How do you hold on to a surface that is part grease and part polar? This site, on a phage Cro-like repressor from Lactobacillus hokkaidonensis, sets leucines and a phenylalanine among lysines, glutamines and short loops. A binder has to cover the hydrocarbon while compensating any polar group it strips of water.

Here is the target: MNVEITKKSINIRYIKQLREKNHLSQTQVSKLIGLTSPDKYNRRENGDFNFQATELQALSQLFNVKMENFFF

And here is our starting binder, a nanobody: ELQLVESGGGLVQAGGSLTVSCAASGRTSSIIYMGWSRQAPGKERELVAGIFDDGRKSYADTVKGRFTISRDNAKNTLYLQMNSLKPEDTAMYYCAAIRINSGGEALFYWGQGTQVTVSG

None of these binders has been made or assayed, so every structure and every effect on binding is a prediction. Numbering runs sequentially along each chain, with no antibody scheme. Mutations are always in the binder, and are made on the template, meaning the best design so far.

We begin with Y59L and F108N together. Y59, in CDR2, grazes the target's H23, while F108, in CDR3, rests on the target helix at A58, Q61 and L62. If this design is tested, it should come out behind the template. The model cannot place it reliably. Losing a ring from that helix is a plausible cost, but either mutation could be responsible.

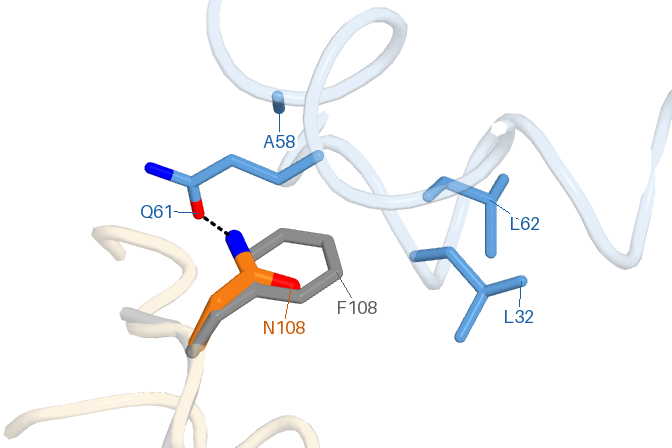
F108N beside target L32, A58, Q61 and L62, with the old side chain gray, the new one orange and the target's residues blue. These views use one predicted model apiece and draw its polar contacts as dashes; a bond that most other predictions lack is treated as absent in the text.

Next come D53Q and S58T, both in CDR2. D53 forms a salt bridge with target K31, and S58 lies at the edge of target H23 and L24. We flag this pair as probably looser than the template in the prediction. There is no trustworthy pose to inspect. Glutamine gives up the charge that paired with lysine, though we cannot separate that from the threonine's effect.

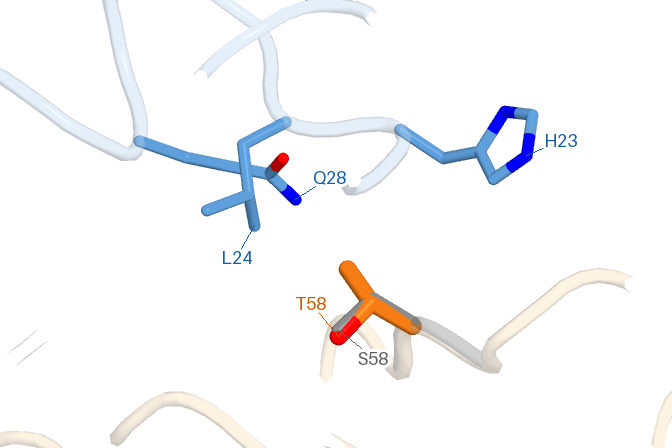
S58T, laid onto the earlier design's pose, near target H23, L24 and Q28.

A106L enlarges a CDR3 alanine that sits against target I33. What it does to predicted binding is essentially nothing, so we keep the alanine. Leucine meets the same isoleucine, and contacts appear elsewhere, including a backbone hydrogen bond between binder D61 and target K21. The extra bulk seems tolerated but unrewarded.

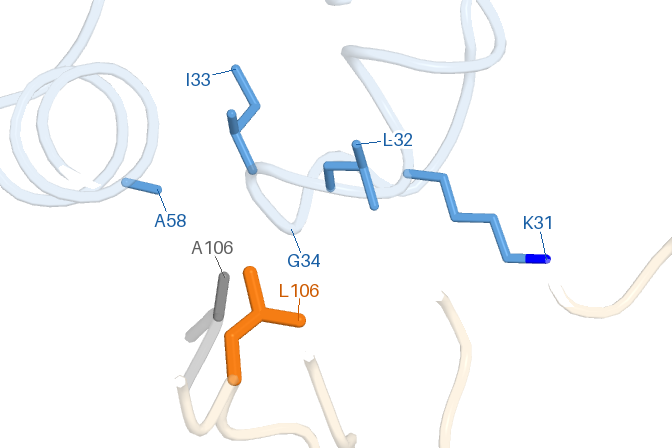
A106L with target K31, L32, I33, G34 and A58.

F108M exchanges the ring lying on target A58, Q61 and L62 for a flexible, still hydrophobic chain. With methionine in place, predicted binding falls. No dependable structure emerges, but we can infer that greasiness alone is insufficient, and that the helix may prefer a flat, rigid partner.

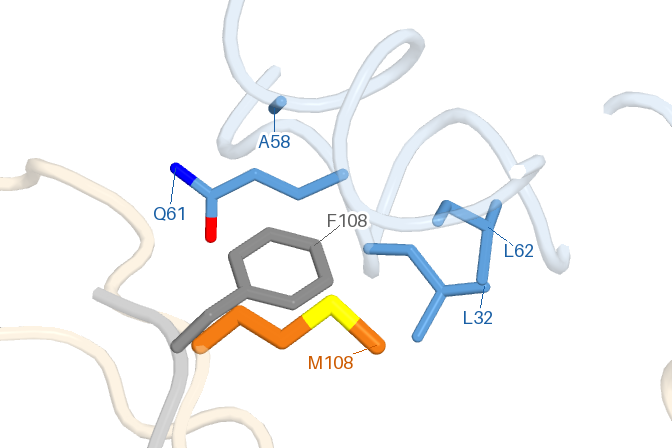
F108M with target L32, A58, Q61 and L62.

Now take R56S, in CDR2, where the arginine only brushes target Q28. Set against the template, this design is predicted to be the stronger binder, and it becomes our template. Serine makes a hydrogen bond to that glutamine. Its short side chain probably presents a polar group at a suitable distance, with little flexibility to lose.

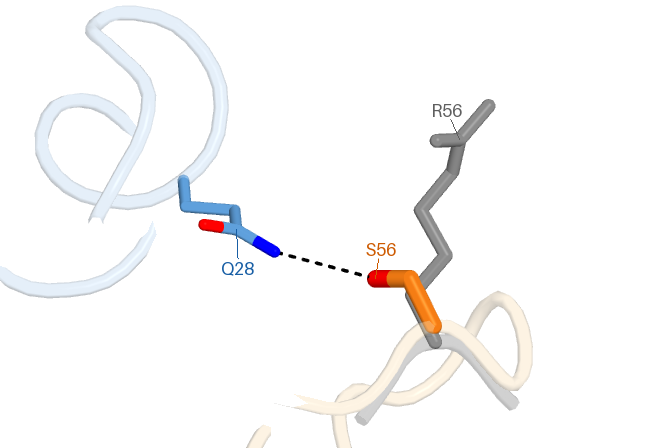
R56S with target Q28.

Y59F removes the hydroxyl from the tyrosine that skims target H23. This has a neutral influence on modelled binding, and the template stands. Phenylalanine makes only glancing contact with target N22 and H23, which suggests that the hydroxyl contributes little.

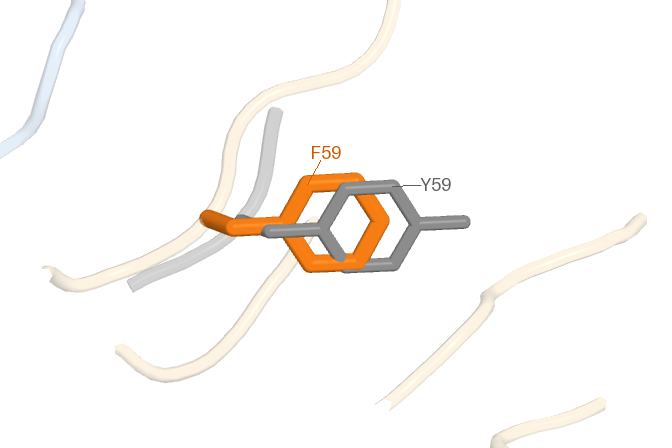
Y59F, with no target residue near enough to be drawn.

Y59W puts a larger ring system in that same spot at the fringe of target H23. If tested, it should come out far ahead of the template, and we carry it forward. Tryptophan lies against the histidine, and its backbone hydrogen-bonds to the backbone of target N22. Binder S58 settles on target L24, while binder K57 and R45 gain backbone hydrogen bonds to target Q28 and N64, respectively. Binder D61 and I98 lose some packing. The likely explanation is that the broad indole reaches the target loop and helps seat the neighboring stretch of CDR2.

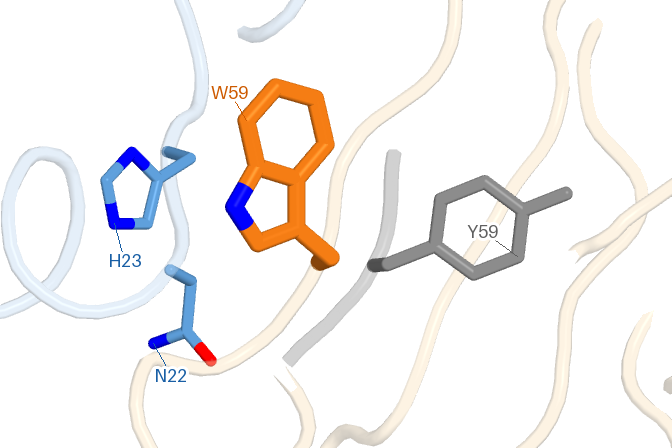
Y59W with target N22 and H23.

S58T, now alone, adds a methyl group to the serine resting on target L24. The prediction flags it as probably much looser than the template. Threonine keeps that contact and even hydrogen-bonds to the backbone of target N22 and H23. But the backbone bonds just gained by binder R45, K57 and W59 disappear. The branched side chain seems to win its own bonds by shifting its neighbors.

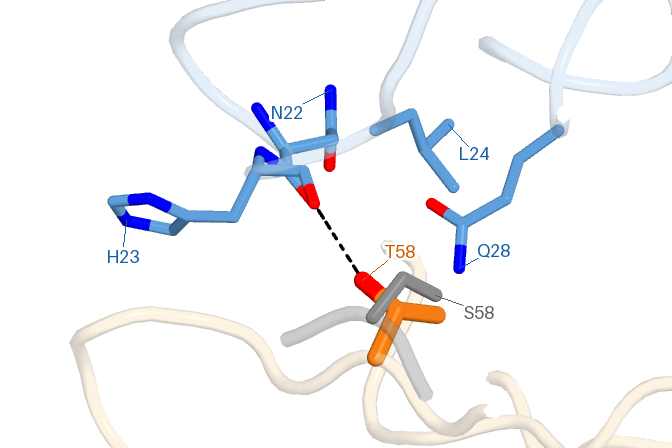
S58T with target N22, H23, L24 and Q28.

Consider F52L with W59Y. In CDR2, F52 spans target L24, Q28 and L32, while W59 holds the target loop at N22 and H23. What this pair does to computed binding is reduce it sharply. Leucine falls short of target L24, tyrosine loses the backbone bond, and framework contacts from binder R45 and L47 thin out. Undoing the tryptophan could explain a large drop by itself, so the leucine's share is uncertain.

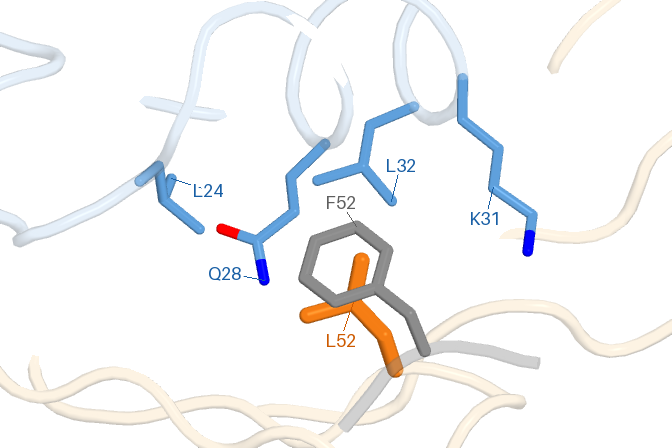
F52L with target L24, Q28, K31 and L32.

Another design pairs W59Y with K57T, changing both the ring on target H23 and the lysine whose backbone bonds to target Q28. With these in place, predicted binding falls steeply. Both new residues merely graze their partners, and binder S58 leaves target L24. Again the missing indole may be enough, which tells us little about threonine.

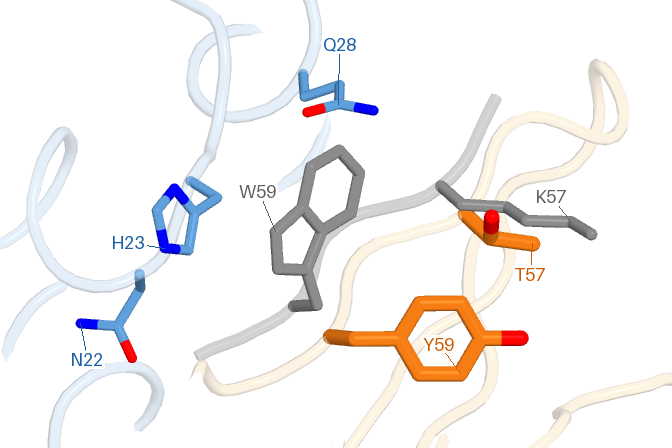
W59Y and K57T with target N22, H23 and Q28.

S56N replaces the hydroxyl bonded to target Q28 with an amide. Against the template, this is expected to be a far weaker binder. Asparagine hardly engages the glutamine, and the neighboring binder K57 loses its backbone bond to it as well. Being polar is apparently not enough here; length and geometry seem to matter.

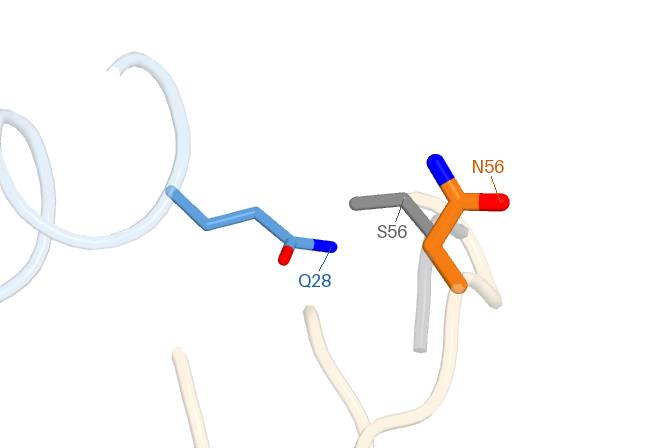
S56N with target Q28.

I98V trims a CDR3 isoleucine that, in this template, is only just in touch with target L32. The mutation favors binding in the model, and we adopt it. Although smaller, valine packs against that leucine. Perhaps losing a carbon lets it settle in more comfortably.

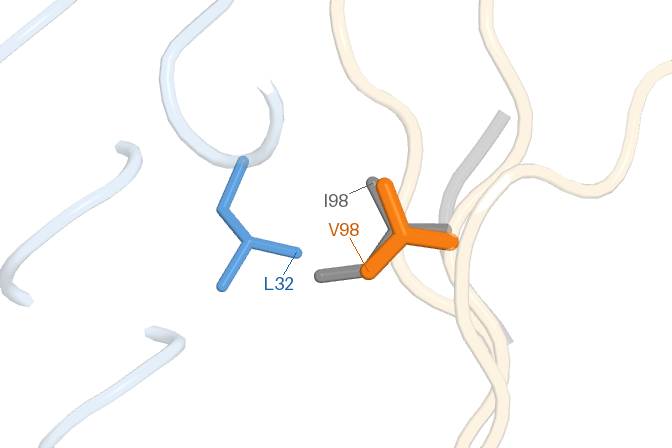
I98V with target L32.

F52I puts a branched aliphatic chain where the ring covers target L24, Q28 and L32. If tested, it should finish behind the template. Isoleucine retains target Q28 and L32 but misses L24, just as leucine did. The ring's reach is probably what bridges this patch.

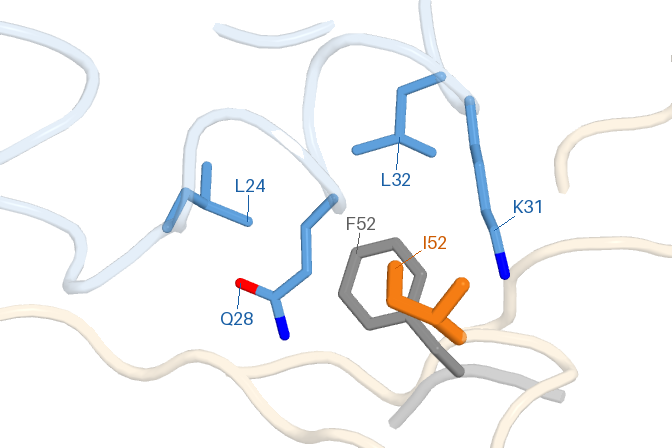
F52I with target L24, Q28, K31 and L32.

Now K57T comes with A106S. K57 has its backbone bond to target Q28, and A106 by now sits loosely beside target L32, I33 and G34. We flag this design as probably tighter in the prediction, and both mutations enter the template. Threonine preserves the backbone bond, while serine hydrogen-bonds to the backbone of target L32 and G34. Satisfying those polar groups at the end of a helix is an attractive explanation, but neither mutation is examined alone.

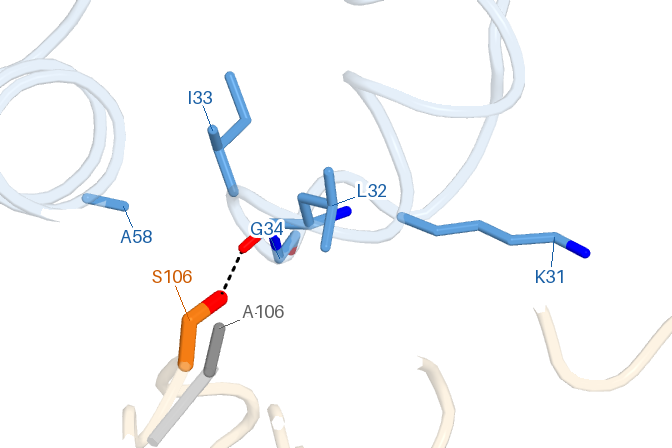
A106S with target K31, L32, I33, G34 and A58.

S56D and F108H alter the serine bonded to target Q28 and the ring on target A58, Q61 and L62. Their predicted effect is to reduce binding. Yet aspartate keeps the hydrogen bond, and histidine keeps the packing while adding a bond to the backbone of target L32. Elsewhere, binder E44 gains a salt bridge to target K21, while binder I32 and L47 lose hydrophobic contacts. The contacts give no clear explanation, though burying more polar groups may carry a cost.

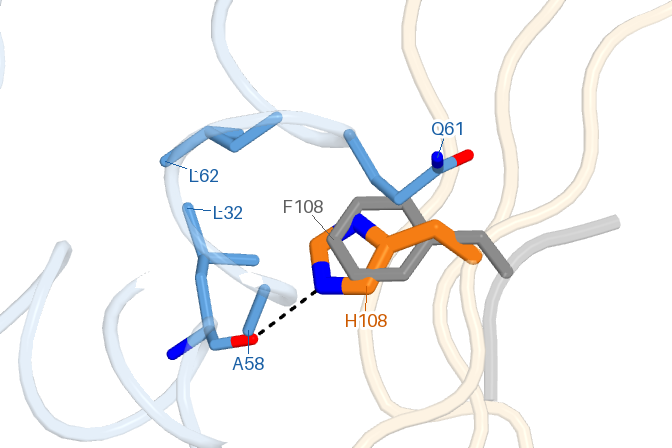
F108H with target L32, A58, Q61 and L62.

W59Y on its own replaces a tryptophan that now lies on target H23 and pairs backbones with target N22 and H23. With tyrosine in place, modelled binding falls. Only faint contact with those residues remains, and binder T57, S58 and D61 lose interactions with target Q28, L24 and K21, respectively. Despite some new packing elsewhere, this supports the idea that the indole positions the whole segment.

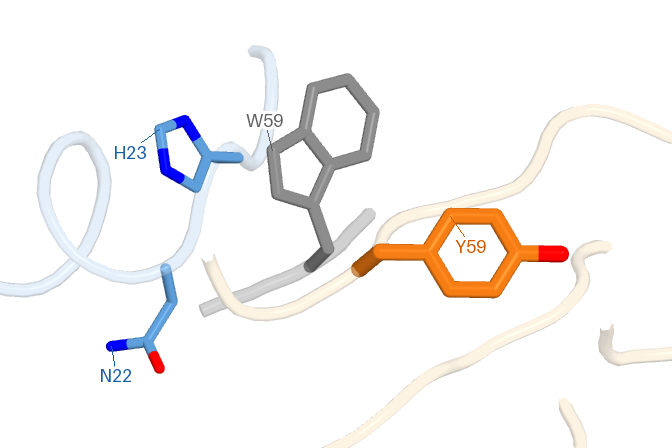
W59Y with target N22 and H23.

S56N with F108K again changes the serine at target Q28 and the ring on the target helix. Set against the template, this is predicted to be a much weaker binder. Asparagine loses the hydrogen bond, binder T57 loses its own, and lysine just brushes target Q61. Asparagine was already costly alone, and a charged chain is probably a poor cover for that hydrophobic patch.

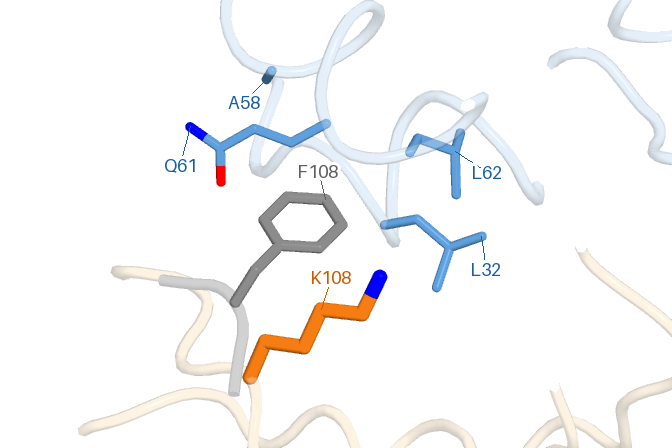
F108K with target L32, A58, Q61 and L62.

The best design of the series therefore carries R56S, K57T, Y59W, I98V and A106S. It is predicted to bind far better than the start, with a confidently modelled interface.

Its sequence is: ELQLVESGGGLVQAGGSLTVSCAASGRTSSIIYMGWSRQAPGKERELVAGIFDDGSTSWADTVKGRFTISRDNAKNTLYLQMNSLKPEDTAMYYCAAVRINSGGESLFYWGQGTQVTVSG

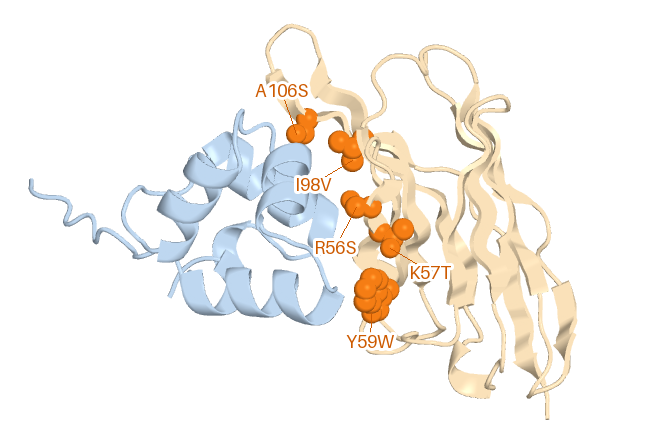
The whole final complex, with the target pale blue, the binder pale orange and the side chains that differ from the start as orange spheres.

So what does this target want? The predictions favor aromatic side chains at the binder's main anchors: F52 across target L24, Q28 and L32, W59 against target H23, and F108 on target A58, Q61 and L62. Around them, binder I32, Y33 and V98 cover target L32, with valine preferred to isoleucine at 98. Binder D53 and D54 pair with target K31, and the framework's R45 and L47 meet the target around L62 to N64, although their individual worth is not established.

Between the anchors, the predictions favor small polar residues in the binder: serine at 56 for target Q28, serine at 58 against target L24, and T57 with S106, supported only as a pair. They argue against an aliphatic chain at 52, a smaller ring at 59, a flexible or polar replacement at 108, arginine or asparagine at 56, and threonine at 58. Above all, they favor side chains that let the CDR2 backbone keep its hydrogen bonds to the target.